# Side-chain requirements for a minibinder against a stress-response A/B barrel protein

A surface rich in tryptophan, leucine and methionine, interspersed with charged residues, poses a twofold chemical problem: a binder must cover the nonpolar side chains without leaving polar groups stripped of water and unpaired. The target, a stress-response A/B barrel domain-containing protein, presented such a site across its helices and strands. The starting 63-residue minibinder met it with a loop and two helices.

Target sequence: MMIARWSIEAKFGHKPEVVAEMQRWLREIGSQVGWTPERVRLLNGSIGARESTIQSEVEIADLAELDAVWRKLGSLDAHAAWSRALEPHVVSGTQRWDIFRVIG

Starting binder: SKNGYYSMIFLGNQADIEEAEAQLARVEAAEVSPAARAEQRRNAEDIRYFLRMVRRALREMQQ

Here is the predicted structure of the unmutated complex.
Amino acid sequence: MMIARWSIEAKFGHKPEVVAEMQRWLREIGSQVGWTPERVRLLNGSIGARESTIQSEVEIADLAELDAVWRKLGSLDAHAAWSRALEPHVVSGTQRWDIFRVIG
Amino acid sequence: SKNGYYSMIFLGNQADIEEAEAQLARVEAAEVSPAARAEQRRNAEDIRYFLRMVRRALREMQQ
Repeated sequence: MMIARWSIEAKFGHKPEVVAEMQRWLREIGSQVGWTPERVRLLNGSIGARESTIQSEVEIADLAELDAVWRKLGSLDAHAAWSRALEPHVVSGTQRWDIFRVIG
Repeated sequence: SKNGYYSMIFLGNQADIEEAEAQLARVEAAEVSPAARAEQRRNAEDIRYFLRMVRRALREMQQ
């Protein structure tokens, strides 16, 4: 088992829009790739992590699951449209993936 | 393509490649005990797999 975490920085004053778009992604797009609201945790920085940081994390079986999700998302016009809607509200170039192994 | 570009906000991108390449170099250069070598190899293999995923995503963006 692994955790795949995507992070991005919201522009100052734009956090409500970023959060709304992330929630919309889960409802409309995540379901198409098996990343439903029950599986995905949305996080915002509080202490230690910057208050501008928004993260999405999901437990995955392995990198092959992430690979399949990325391939599917790359083909979905709705995902591209979502990304375009998100772009004005985030700091360009701050998006990143971090992958963790679950110690169990 | 434009769709590929916008998909990059959530998909892997050039910064993910640069970070993963730096991590791979550190993992491969690290001197580890014999007991830790299997984990070191697994870590390197996972990083290489991730790099293939991101590089594919970037190629598709350019089409």

All structures were modelled, and every statement about binding is a prediction drawn from the computed interface rather than a measurement. A script chose the changes, all in the binder, and each candidate was compared with the working design, the best obtained up to that point.

(1) Y6K, F10L and F50V together were predicted to bind far worse. Binder F10 had nestled among target aromatics, including W6, W25, W82 and W97, whereas leucine packed only against W70. Valine at 50 lost target W70, W97 and I99, lysine at 6 exchanged a backbone hydrogen bond to target S83 for one to H79, and the binder shifted. Lost nonpolar burial was a plausible cause.

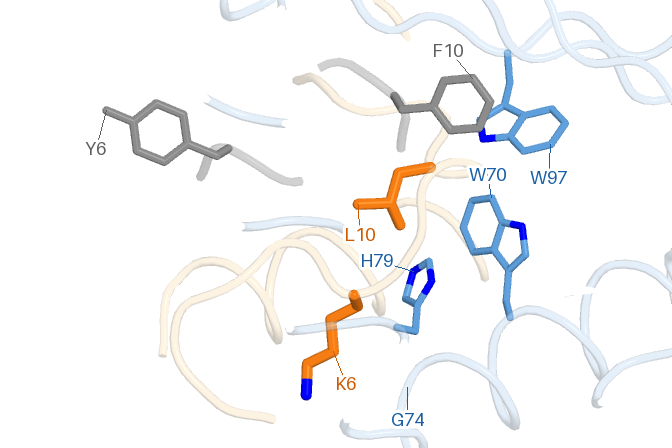
F10L and Y6K near target W70, H79 and W97, with the old binder laid onto the new pose; in close-ups, old side chains are gray, new ones orange and target residues blue. The close-ups each come from a single predicted structure, whose polar contacts are dashed; the text goes by what most predictions agree on, which may be fewer bonds.

(2) G12F with M53Y was expected to hurt greatly. Binder G12 had grazed target W70 and W97, while M53 lay against L66, D67 and W70. The two rings may have crowded this region, but no reliable pose emerged to show it.

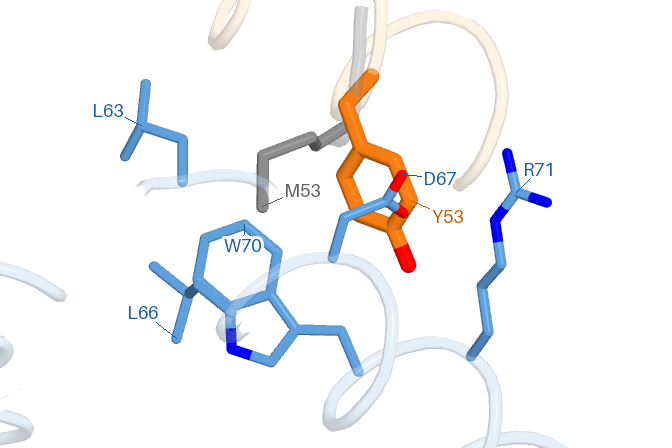
M53Y beside target L66, D67 and W70.

(3) The combination of L11T, R42Q and D46W was also predicted to bind far worse, again without a dependable pose. It removed the leucine covering target W70 and L73 and the aspartate paired with target R101; either loss could have mattered.

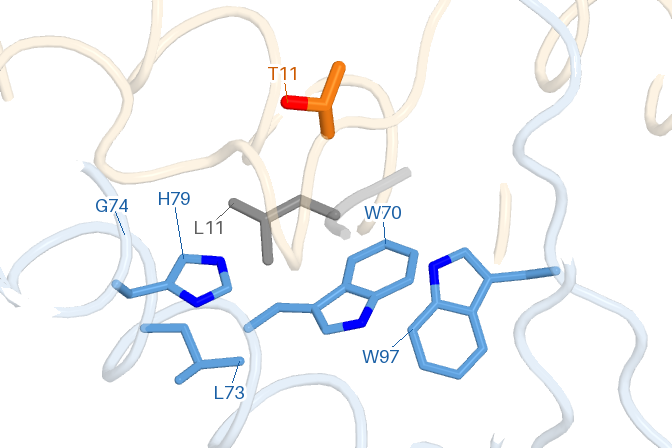
L11T near target W70 and L73, with the variant laid onto the earlier design's pose.

(4) F10M with E19R was predicted to bind better and became the working design. Methionine, flexible and nonpolar, retained target W6, W25 and W82 and the backbone bond to W97, although it touched fewer residues than phenylalanine. Arginine at 19, in the first helix, packed against target R96 despite their like charges. These contacts did not readily explain the gain.

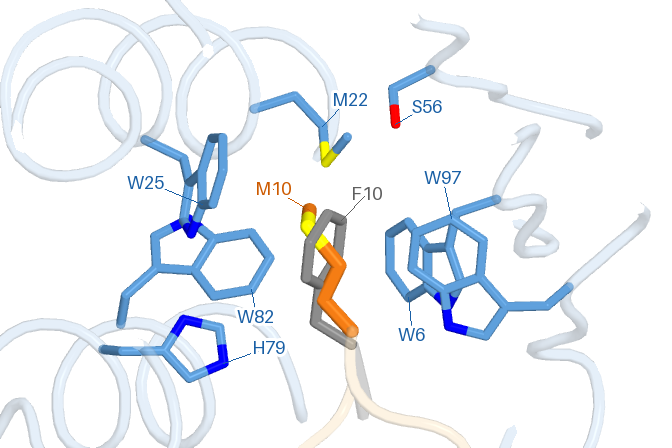
F10M among target W6, W25, W82 and W97.

(5) N13S and Y49V left predicted binding about the same and were not kept. Loop position 13 still only brushed target Q95. Valine at 49, in the second helix, lost target D67 but held L63, suggesting that the ring was dispensable.

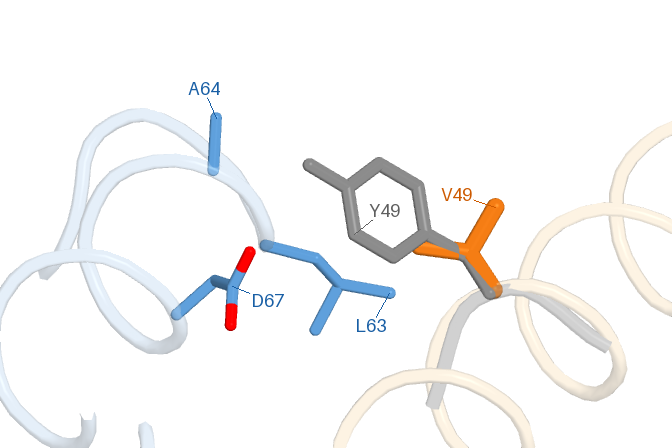
Y49V beside target L63, A64 and D67.

(6) R42W with V54W was expected to hurt. The tryptophans met the same target partners as their predecessors, R101 and W70 respectively, while the binder loop lost contacts with target S83, G74 and L73. The added bulk may have unsettled the loop.

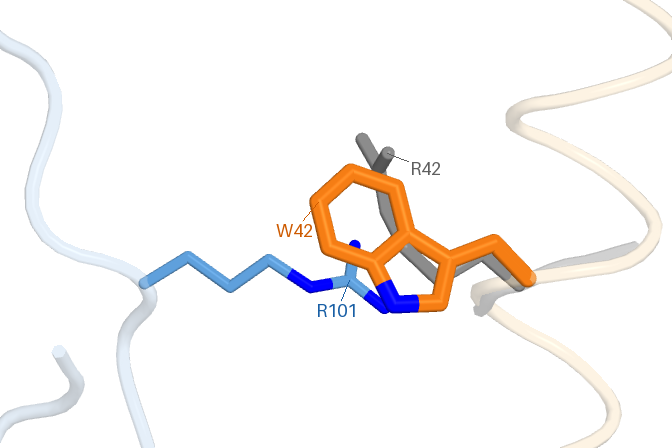
R42W beside target R101.

(7) Y5E, I9L and M53I were expected to help, and all were carried forward. Leucine at 9 kept target S83 and L86, added W6, W82 and Q95, and formed backbone hydrogen bonds to H79 and S83. Isoleucine at 53 preserved the methionine's partners, and position 5 had no lasting contact before or after. Better seating of the loop was a likely explanation, though no change was isolated.

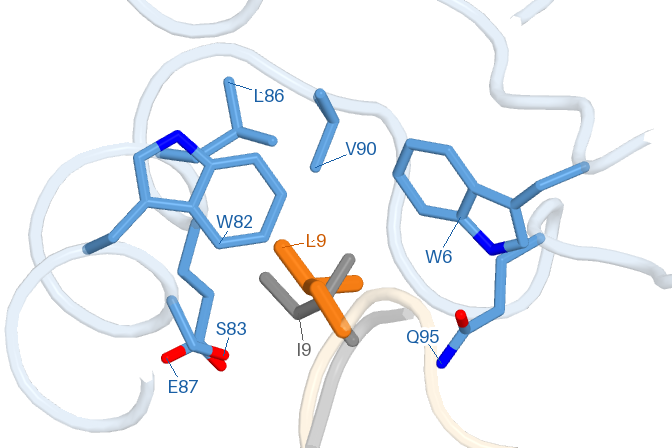
I9L among target W6, W82, S83, L86 and Q95.

(8) For N13L with E60M, the prediction was worse binding. Methionine could not sustain the salt bridge from binder E60 to target R71, and leucine at 13 only skimmed target W70 and W97. The pose moved, and binder L9 lost its bond to target H79. An ion pair had apparently been traded for little burial.

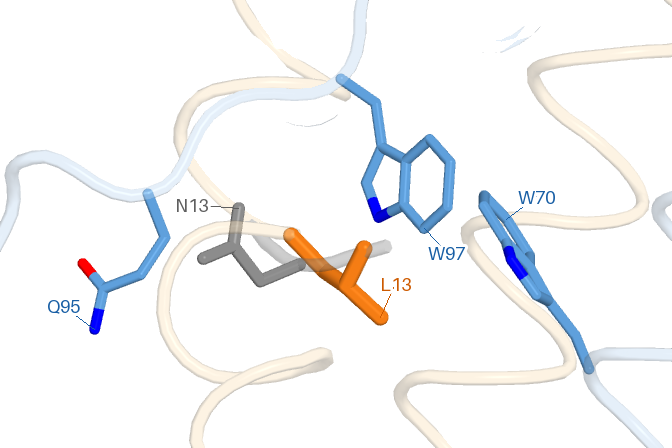
N13L near target W70, Q95 and W97.

(9) D16A and R19V were expected to hurt severely. Binder D16 had hydrogen-bonded to the backbone of target W97, and R19 had rested on target R96. Neither short, nonpolar replacement held a steady contact, and the binder shifted, consistent with the first helix losing its attachment to this strand.

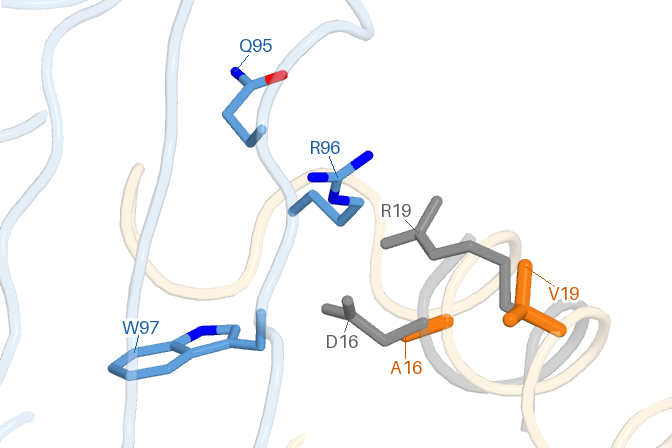
R19V and D16A near target R96 and W97.

(10) A candidate carrying L9Y and G12W was predicted to bind worse. Tryptophan at 12 gained packing on target W70, but tyrosine kept none of the leucine's contacts. In the altered pose, binder M10 left target W6 and W25, suggesting that the loop could not house both rings in its earlier arrangement.

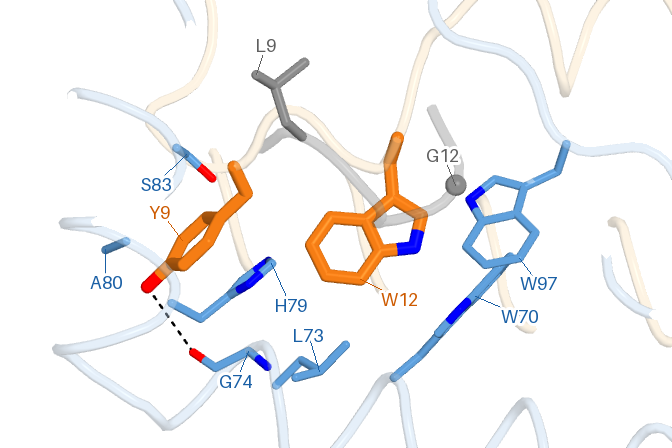
L9Y and G12W near target W70, H79 and S83.

(11) D16L, R42L and Y49G were predicted to bind much worse. Leucine at 16 still touched target W97 but could not hydrogen-bond to its backbone. Leucine at 42 stayed against target R101, while glycine gave up most packing on L63 and A64 and may have destabilized its helix. As in candidate 9, the pose shifted when D16 was among the residues replaced.

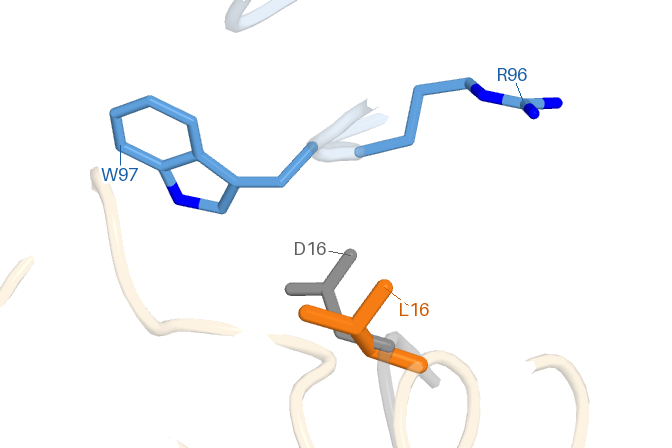
D16L beside target R96 and W97.

(12) R19K, Y49H and E60Q made no appreciable predicted difference and were set aside. Lysine left target R96 for a salt bridge with D98 and a bond to the W97 backbone, and histidine retained target L63. Glutamine exchanged the salt bridge to target R71 for a bond to its backbone. The new polar contacts may simply have offset those lost.

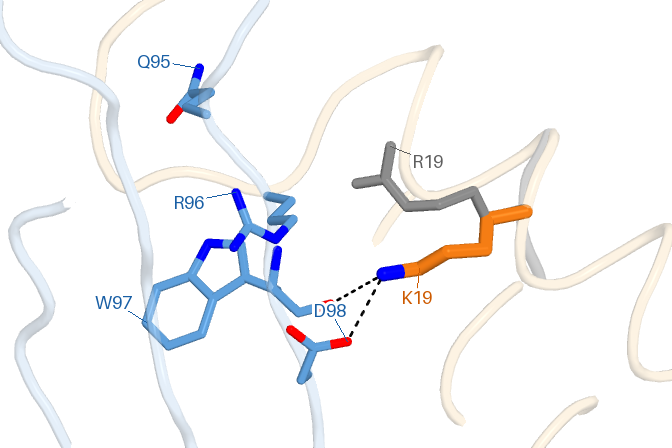
R19K near target R96, W97 and D98.

(13) M8H with M10Q was expected to hurt. Histidine lost the packing of binder M8 on target H79 and A80. Glutamine stayed among target W6, W25 and W82 but lost packing on M22 and W97; burying its amide among these rings was probably costly.

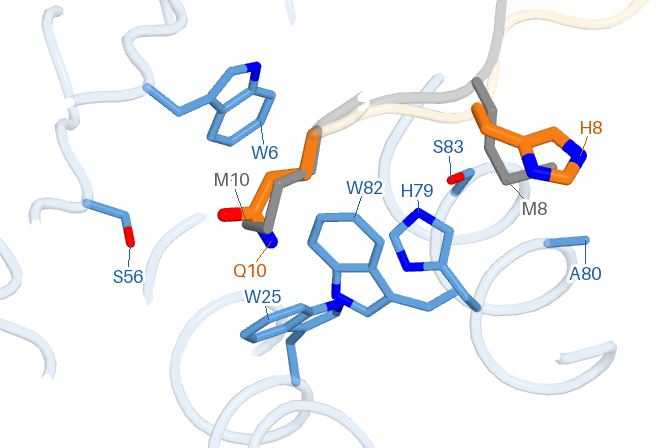
M10Q and M8H near target W6, W25, H79, A80 and W82.

(14) Worse binding was predicted for L9F, R19D and R42N. Phenylalanine extended to target I8, E87 and V90, aspartate formed a salt bridge with target R96, and asparagine largely withdrew from target R101. The contacts left the decline unexplained, as the first two changes looked favorable.

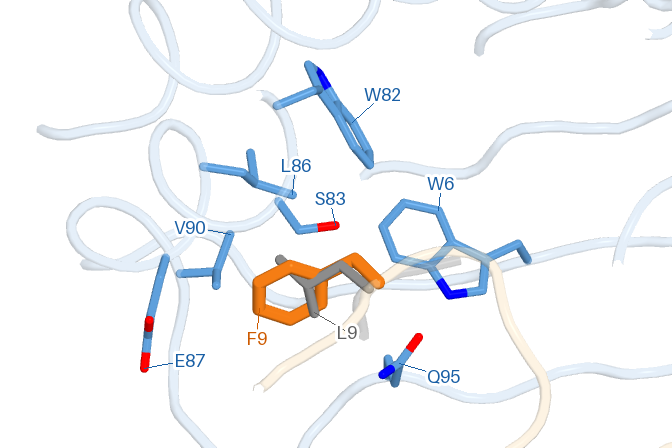
L9F among target W6, W82, L86, E87 and V90.

(15) M8H, L11W and R56Q were expected to hurt greatly. Tryptophan kept the leucine's target partners, W70 and L73, and added G74 and hydrogen bonds. However, histidine made no stable contact, and glutamine lost the salt bridge from binder R56 to target D67. These losses may have outweighed the gains.

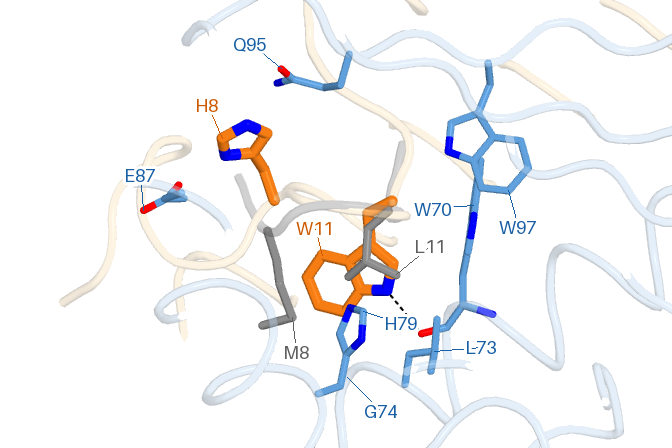
L11W and M8H near target W70, L73, G74 and H79.

(16) M10F and I53M, both reversions, were predicted to bind about as well and were not adopted. Phenylalanine lost target M22 but reached W35, L73 and H79, while methionine added target L63. Both positions seemed to accept either nonpolar residue, cautioning against crediting them with the earlier gains.

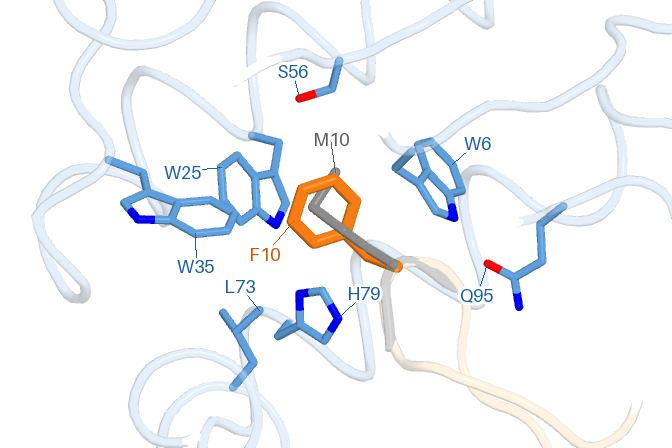
M10F among target W6, W25, W35, L73 and H79.

(17) L9M with E39I was expected neither to help nor to hurt, so the working design stood. Methionine preserved most of the leucine's contacts, including the backbone bonds to target H79 and S83, as might be expected from its similar size. Position 39 remained without a steady partner.

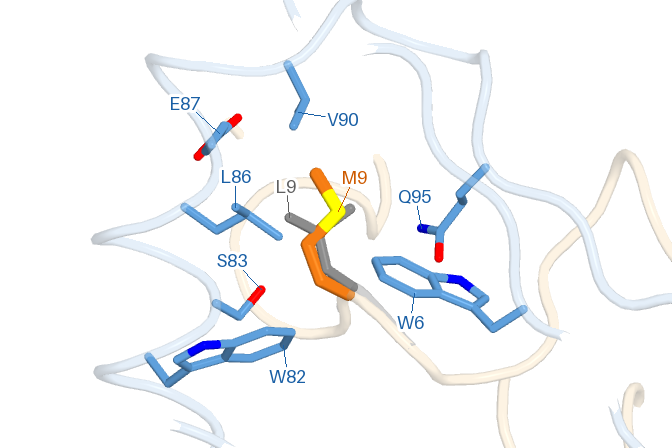
L9M among target W6, W82, S83 and L86.

(18) S7D with V54A was predicted to bind better, and both changes were retained. Aspartate hydrogen-bonded to target Q95, which serine had scarcely reached, and alanine still packed on target W70. Binder M10 lost its backbone bonds to target W70 and W97. The new bond, a closer fit with the smaller side chain, or both could have accounted for the improvement.

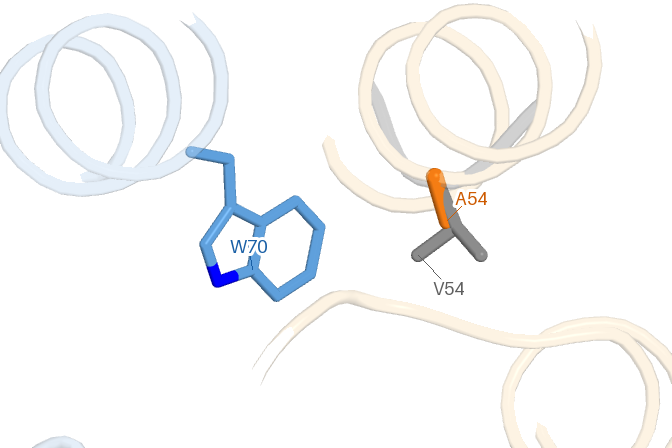
V54A beside target W70.

Candidate 18 was the best overall, combining Y5E, S7D, I9L, F10M, E19R, M53I and V54A. It was predicted to bind far better than the starting design, and its interface was modelled with confidence.

Final binder: SKNGEYDMLMLGNQADIERAEAQLARVEAAEVSPAARAEQRRNAEDIRYFLRIARRALREMQQ

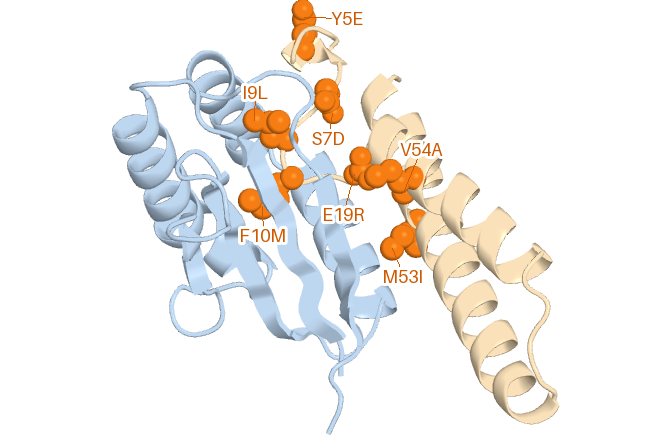
The final complex, with the target pale blue, the binder pale orange and side chains that differ from the start as orange spheres.

Although changes were always tested in groups, the predictions favored a nonpolar core in the binder loop: methionine at 8 against target H79 and A80, leucine or methionine at 9 against W6 and L86, methionine or phenylalanine at 10 among the tryptophans, and leucine at 11 on W70 and L73. In the second helix, they favored phenylalanine at 50, isoleucine or methionine at 53 and a small residue at 54, together covering target L66, W70 and I99.

Around this core, the favored designs paired binder D7 with target Q95, D16 with the W97 backbone, N43 and D46 with R101, R56 with D67, and E60 (or glutamine) with R71. Position 19 accepted arginine or lysine, and 49 accepted tyrosine, valine or histidine. The predictions argued against combinations that put rings at 9, 12 or 54, placed polar residues at 8 or 10, or removed the polar contacts at 16, 46, 56 or 60.